The surface this binder covers is made of a loop near the start of the target's chain, a short helix near its end with the flanking loops, and a few residues from the middle. The target is a PaaI family thioesterase from Lichenicola, possibly a single domain of it, and the binder is an 86-residue helical minibinder. All structures here are models, and every verdict on binding is a prediction drawn from them, not a measurement.

Target sequence: MPDIGTTPPPAGFVRLPMAGVADFTARNLPLHVRTEDGHLIGGFRVGAEHCNPAGTCHGGMIATFCDILLAFGGMFEGRLETMILPTISLSIDYLAPARPGAWMEARADIIKTTRTMLFAQAVLHTDGAASARVNGVFKVPKPDPSAIDTGAWLRGLLGV

Starting binder: MKIKEIIEEADKMDLEELAELAKELLKYSDNVSKERKKSLSAGISFYDFQKKRNGLEDPEYREFLKEFLRQVLRNFLENLEKRKKK

Co-folded model of the target and the binder:
């Protein structure tokens, strides 16, 4: 099994220090981000620990990536003054398997934000080929100026 | 001290020193946009949350937080330098 920790992410990606903000995420998703044209792009390298016994990335792991990517994308673009966006729904079509060592990435496309709801989508690419598509609906919480503002620190990290 | 020198010093700082530098820059940076102040403040809040919730004893996690704060600070300081040229 190749050591996936030695393969760098594609150019422009920054590793997120996710521990403590989302303990599940920090333990399971080595999330990297970049920005392009004002949109958030997220990615991670598939590890053996993400895979089912058949050696392909678990659909639930892909769903975890989608959930976090779309929420972070919404907070990155929307100035929502919240630490999290609670998920209402995710709908995922799995188009191709992903194997250990593959790079999976997607651009979060924010379709609509209302006072209480955020609608987003993405097409996931694994090593450049379309591998899944997702639509997500999220609750937009009441803004809380005292909360950790995830969008704000993502923008600070990415210099935008 | 020039902004470039501050960035170089930040690369040598321990995590607690980086957090203090960020707080001082937030306090005394009058010529930055509200968005940049908000981004730096959010980074500081993230650090304070991690410190309170998880402690800072894990060396690998300390390194992640140091790199996070360095990147946020670098971007903040480089933006500040651009505004001074205008």
């Amino acid at each position: 099994m190749p050591d996936i920790g030695t393969t760098p992410p594609p150019a422009g990606f920054v590793r997120l220090p996710m521990a403590g903000v989302a303990d599940f995420t920090a333990r399971n998703l080595p999330l990297h981000v970049r920005t392009e044209d004002g949109h958030l792009i997220g990615g991670f390298r598939v590890g053996a620990e993400h895979c089912n016994p058949a050696g392909t990335c678990h659909g639930g792991m892909i769903a975890t990536f989608c959930d976090i990517l779309l929420a972070f994308g919404g907070m990155f673009e929307g100035r929502l003054e919240t630490m999290i966006l609670p998920t209402i729904s995710l709908s995922i079509d799995y188009l191709a398997p992903a194997r250990p060592g593959a790079w999976m990435e997607a651009r979060a496309d924010i379709i609509k934000t209302t006072r209480t709801m955020l609608f987003a989508q993405a097409v996931l690419h694994t090593d450049g080929a379309a591998s899944a598509r997702v639509n997500g609906v999220f609750k937009v919480p009441k803004p809380d100026p005292s909360a950790i503002d995830t969008g704000a620190w993502l923008r600070g990290l990415l210099g935008v | 001290m020039k902004i470039k020198e501050i960035i170089e010093e930040a690369d040598k700082m321990d995590l607690e020193e980086l957090a203090e530098l960020a707080k001082e820059l937030l306090k005394y940076s009058d010529n930055v946009s509200k968005e940049r102040k908000k981004s730096l403040s959010a980074g500081i809040s993230f650090y304070d949350f991690q410190k309170k919730r998880n402690g800072l004893e894990d060396p690998e996690y300390r390194e992640f937080l140091k790199e996070f704060l360095r990147q946020v600070l670098r971007n903040f300081l480089e933006n500040l330098e651009k505004r001074k040229k205008k």

The binder meets this surface with its third and fourth helices. Each step alters the template, meaning the best design so far, and is judged against it.

We begin with Arg53His in the binder, which is expected to lower affinity for the target sharply. Arg53, on helix 3, only grazes the target's Val21 and Asp23, yet the variant cannot be placed with confidence. Histidine is shorter and mostly uncharged, but such faint contacts do not explain so large a loss.

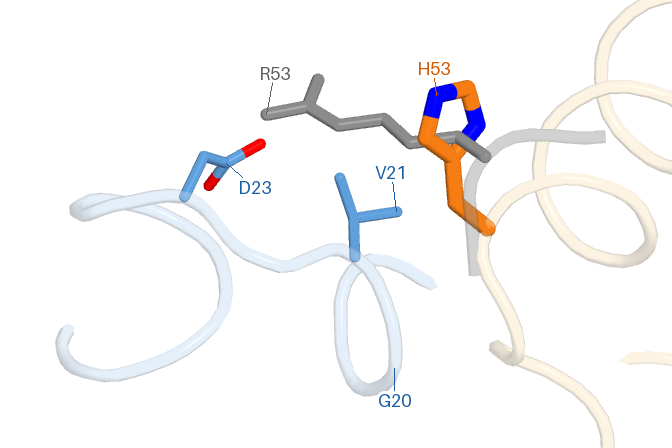
Arg53His beside the target's Gly20, Val21 and Asp23, with the old side chain gray, the new one orange and target residues blue. Only one of the repeated predictions is pictured each time, with dashes for its possible hydrogen bonds; the text goes by what most predictions agree on, which may be fewer bonds.

The predicted outcome of Phe49Ser is a large loss of binding. Phe49, on helix 3, rests against the target's Ile148, whereas the serine variant finds no reliable docking. A small polar side chain probably leaves that hydrophobic residue uncovered.

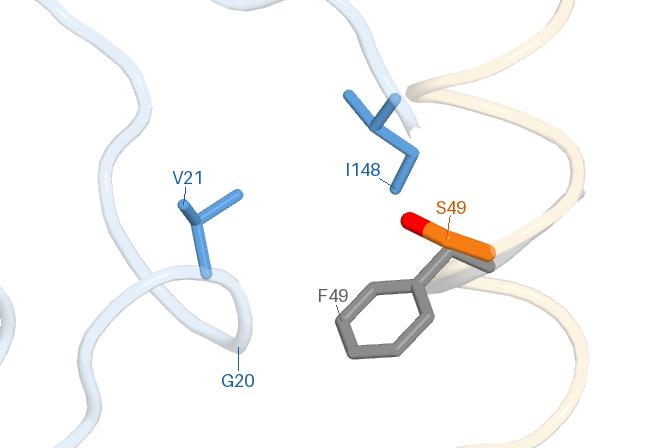
Phe49Ser, laid onto the template's pose, near the target's Gly20, Val21 and Ile148.

Following Asn75Leu, the modeled complex is less stable. Asn75, on helix 4, hydrogen-bonds to the backbone of the target's Gly156 and Leu157 and lies against Gly159. Leucine is similar in size but cannot make those bonds, which may be why its placement is uncertain.

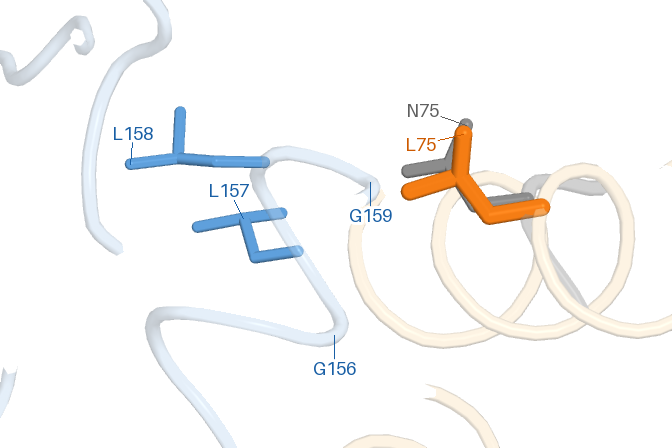
Asn75Leu, laid onto the template's pose, beside the target's Gly156 through Gly159.

The next change, Arg53Glu, is predicted to be unfavorable for binding. Glutamate keeps no lasting contact with the target, although the binder's Ser39 gains a hydrogen bond to the backbone of target Gly156. Repulsion from Asp23 is conceivable, but histidine fared worse without a negative charge, so the common factor may simply be the loss of arginine.

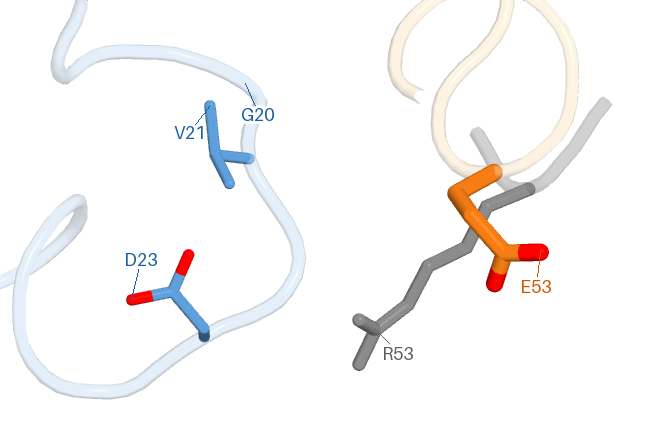
Arg53Glu near the target's Gly20, Val21 and Asp23.

If the binder undergoes Ala42Glu, its complex is expected to form far less readily. Ala42, on helix 3, nestles against the target's Ala152 and Trp153, and with glutamate the model settles on no clear arrangement. The likely trouble is a longer side chain, here also charged, in a tight nonpolar spot.

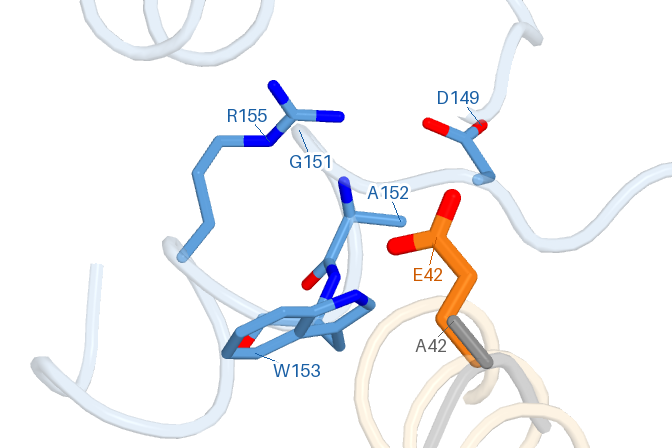
Ala42Glu, laid onto the template's pose, near the target's Asp149, Ala152, Trp153 and Arg155.

Ser39Ala+Phe49Tyr is expected to lower affinity greatly. Alanine removes the hydroxyl with which the binder's Ser39 can bond to the backbone of target Ala152, while tyrosine adds a hydroxyl to the ring that meets Ile148. The docking becomes unreliable, and this step cannot divide the blame.

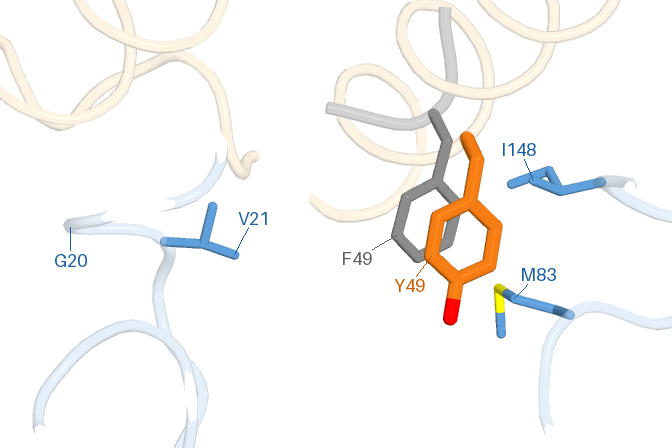
Phe49Tyr near the target's Gly20, Val21, Met83 and Ile148.

The computed outcome of Gln50Leu+Arg53Lys is a steep loss of binding. Both helix 3 residues originally just brush the target's Val21, with Arg53 also near Asp23, and the variant has no trustworthy placement. Lysine keeps the positive charge, but with leucine arriving alongside it we cannot tell whether it could stand in for arginine.

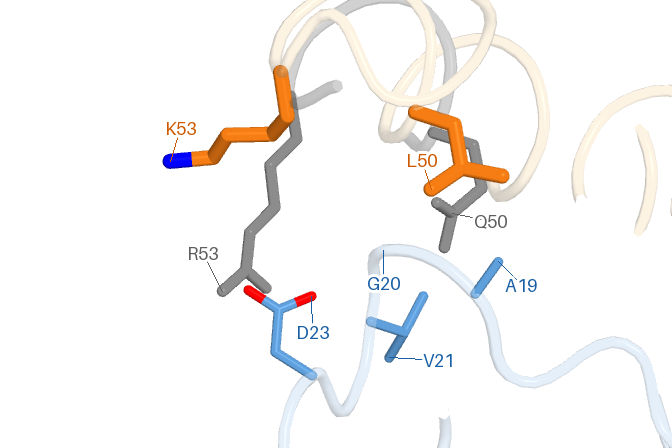
Gln50Leu+Arg53Lys near the target's Ala19, Gly20, Val21 and Asp23.

Following Gln71Ile, the complex is predicted to be less stable. On helix 4, isoleucine leans on the target's Leu157 as glutamine did. Elsewhere, binder Ser39 gains a backbone bond to Gly156, but binder Arg36 stops packing against Val160 and Lys38 loses its salt bridges to Glu81 and Asp149. The cost may therefore come from a shift in how the binder sits.

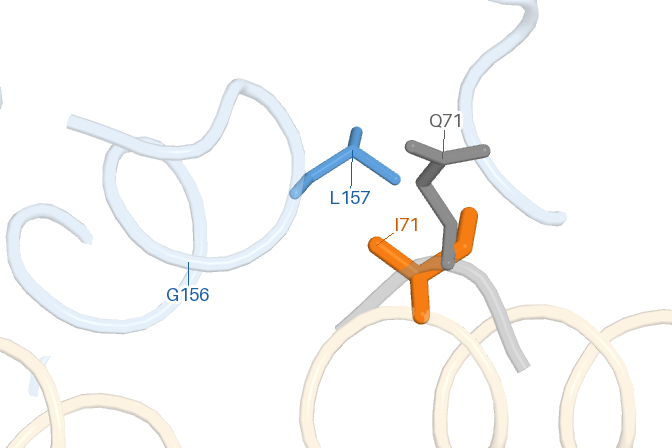
Gln71Ile beside the target's Gly156 and Leu157.

For Gln50Glu+Tyr61Ile, the predicted effect on binding is strongly unfavorable. The pair puts a charge where the binder skims target Val21 and removes the helix 4 ring that lies on target Ala19. No convincing complex emerges, and either change could be responsible.

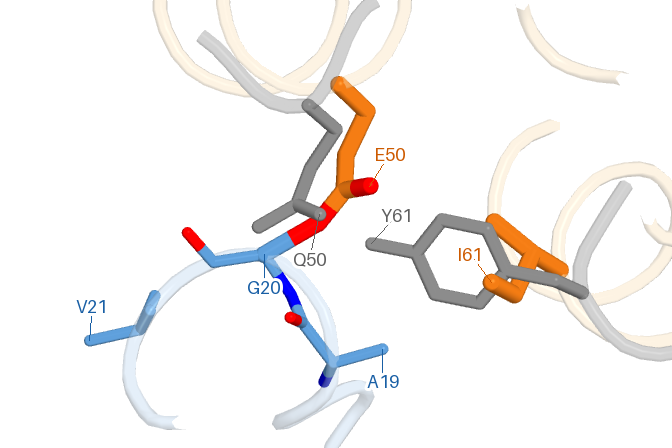
Gln50Glu+Tyr61Ile near the target's Ala19, Gly20 and Val21.

If the binder undergoes Lys38His, its complex is expected to form more readily. Lys38, on helix 3, lies against the target's Glu81 and forms salt bridges with it and Asp149. Histidine instead hydrogen-bonds to Asp149 and packs against Ala152. Exposed salt bridges often contribute little, so a compact ring offering both polar and nonpolar contact may be the better bargain. His38 enters the template.

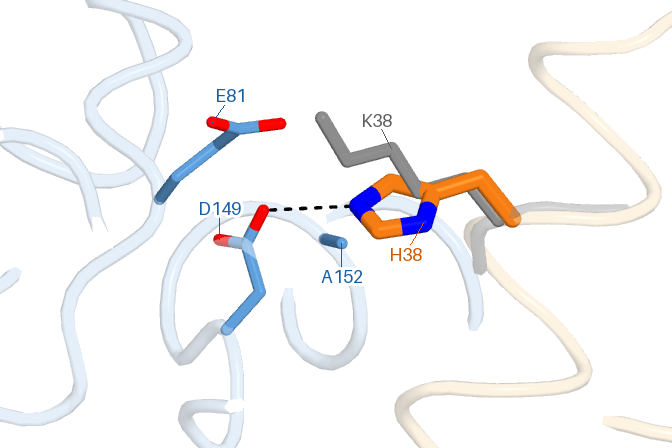
Lys38His near the target's Glu81, Asp149 and Ala152.

Ala42Met, made on this new template, is expected to reduce affinity sharply. Alanine's fit against the target's Ala152 and Trp153 gives way to an uncertain docking. Since hydrophobic methionine fares poorly just as glutamate did, size is probably the main constraint.

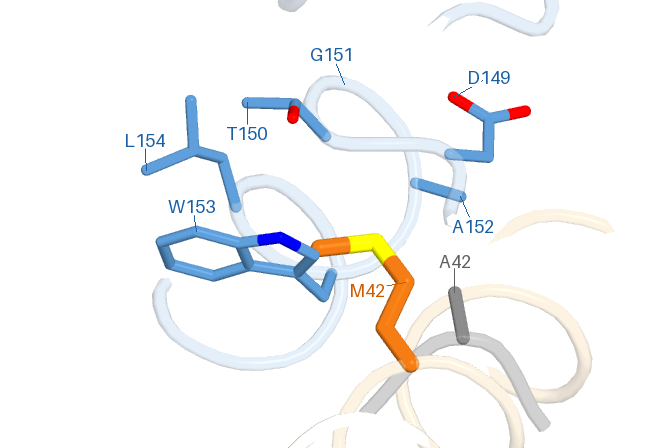
Ala42Met, laid onto the template's pose, beside the target's Asp149 through Leu154.

The predicted outcome of His38Phe is a major loss of binding, with no dependable placement. Phenylalanine could in principle still touch the target's Ala152, but it cannot hydrogen-bond to Asp149. Lysine and histidine both give that aspartate a polar partner, which appears to be what the position needs.

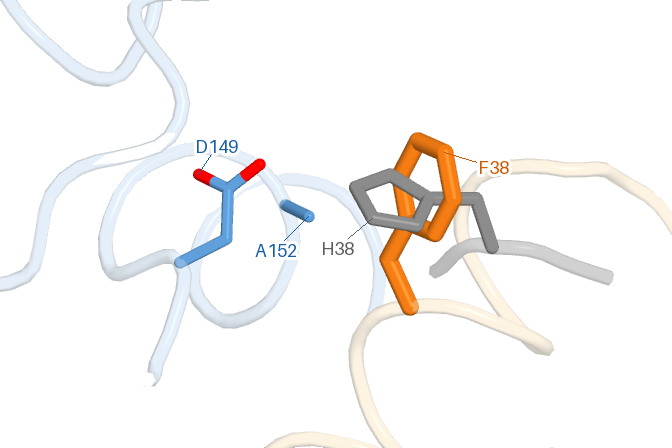
His38Phe near the target's Asp149 and Ala152.

Following Asp58Gly, the modeled complex is much less stable. Asp58 sits in the binder's loop between helices 3 and 4 and has no persistent target contact, so contacts cannot explain why the docking becomes doubtful. Glycine may loosen the turn that positions the two helices.

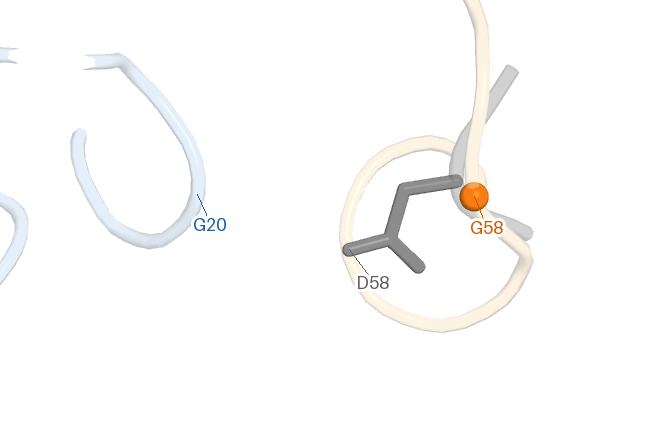
Asp58Gly with the target's Gly20.

Tyr61Phe has a favorable predicted effect on binding. Tyrosine lies on the target's Ala19, while phenylalanine spreads across Pro17, Met18 and Ala19, although binder Arg36 gives up its packing against Val160. Shedding the hydroxyl plausibly lets the ring settle closer to this nonpolar loop. Phe61 joins His38 in the template.

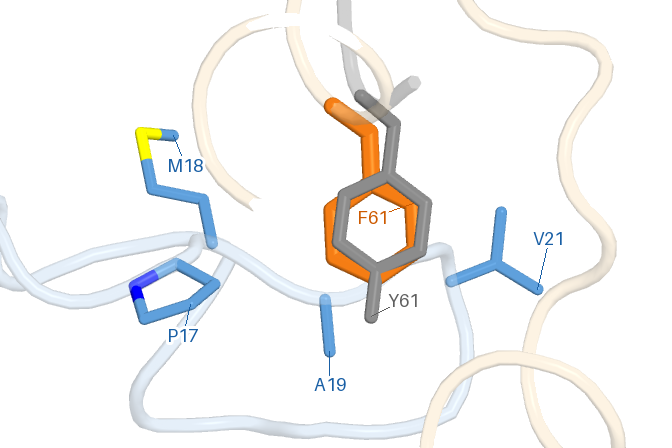
Tyr61Phe beside the target's Pro17, Met18, Ala19 and Val21.

If the binder undergoes Ser39Ala alone, its complex is predicted to form much less readily. Serine's hydrogen bond to the backbone of target Ala152 is the evident casualty, and the binder can no longer be placed reliably. This change may thus have been enough to sink the earlier pair, leaving Phe49Tyr unjudged.

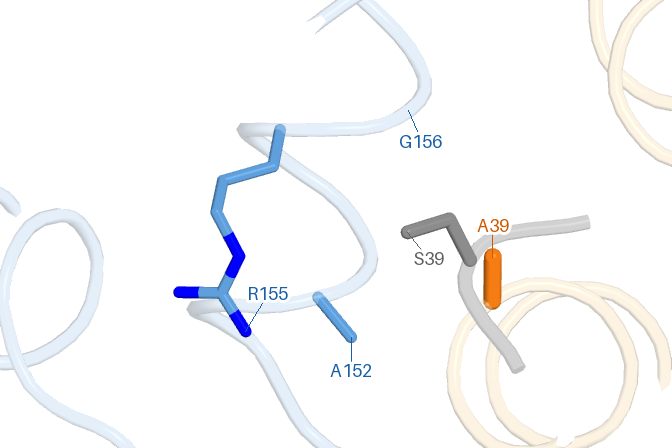
Ser39Ala near the target's Ala152, Arg155 and Gly156.

Glu60Gln+Phe64Ile in the binder is expected to raise affinity. Both lie on helix 4, where position 60 has no lasting target contact before or after. Ile64 keeps phenylalanine's contacts with the target's Arg15 and Pro17 but loses Met18. Meanwhile, binder Phe46 reaches target Ile148, and Arg53 forms a salt bridge with Asp23. The smaller side chain may let the binder reseat, and the lost negative charge may also matter, but neither change is tested alone. Both are kept.

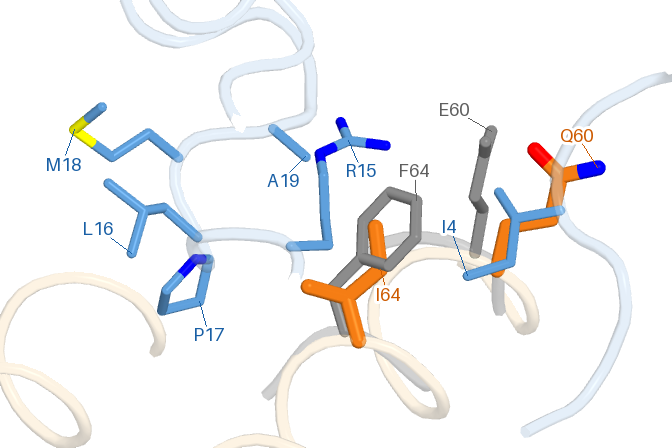
Glu60Gln+Phe64Ile near the target's Ile4 and Arg15 through Ala19.

The best design therefore carries Lys38His+Glu60Gln+Tyr61Phe+Phe64Ile. It is predicted to bind far better than the start, and its interface is modeled with confidence.

Final binder: MKIKEIIEEADKMDLEELAELAKELLKYSDNVSKERKHSLSAGISFYDFQKKRNGLEDPQFREILKEFLRQVLRNFLENLEKRKKK

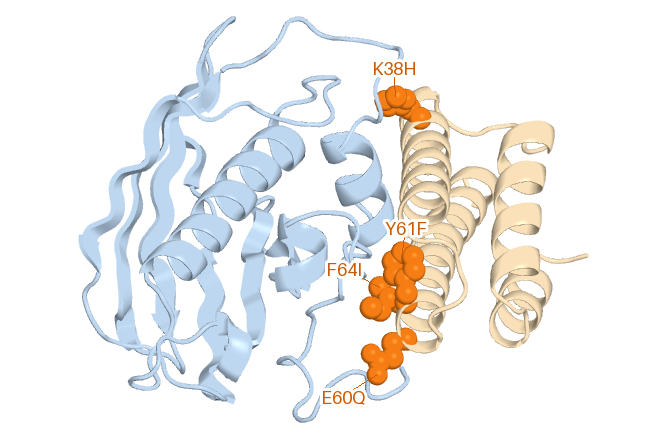
The whole final complex, with the target pale blue, the binder pale orange and the side chains that differ from the start as orange spheres.

What, then, does this target want? The predictions favor a hydrophobic center. The binder's Phe46 and Phe68 cover the target's Pro17 and Trp153, Phe49 meets Met83 and Ile148, and Val72 meets Leu157, though of these only position 49 is varied here. Along the target's early loop, they favor nonpolar side chains: phenylalanine at binder position 61, which in the final model touches only Ala19, and isoleucine at 64, at least together with Gln60. Binder position 42 should stay small against Ala152 and Trp153.

Around that center, the predictions favor specific polar partners. The binder's His38 serves Asp149, Ser39 and Asn75 bond to the backbone of the target's short helix, and Arg53 pairs with Asp23. Gln71 is better kept than exchanged for isoleucine. The changes to avoid are added bulk at 42, a small polar residue at 49, nonpolar replacements at 38, 39 or 75, the loss of arginine at 53, and glycine at 58 in the binder's connecting loop.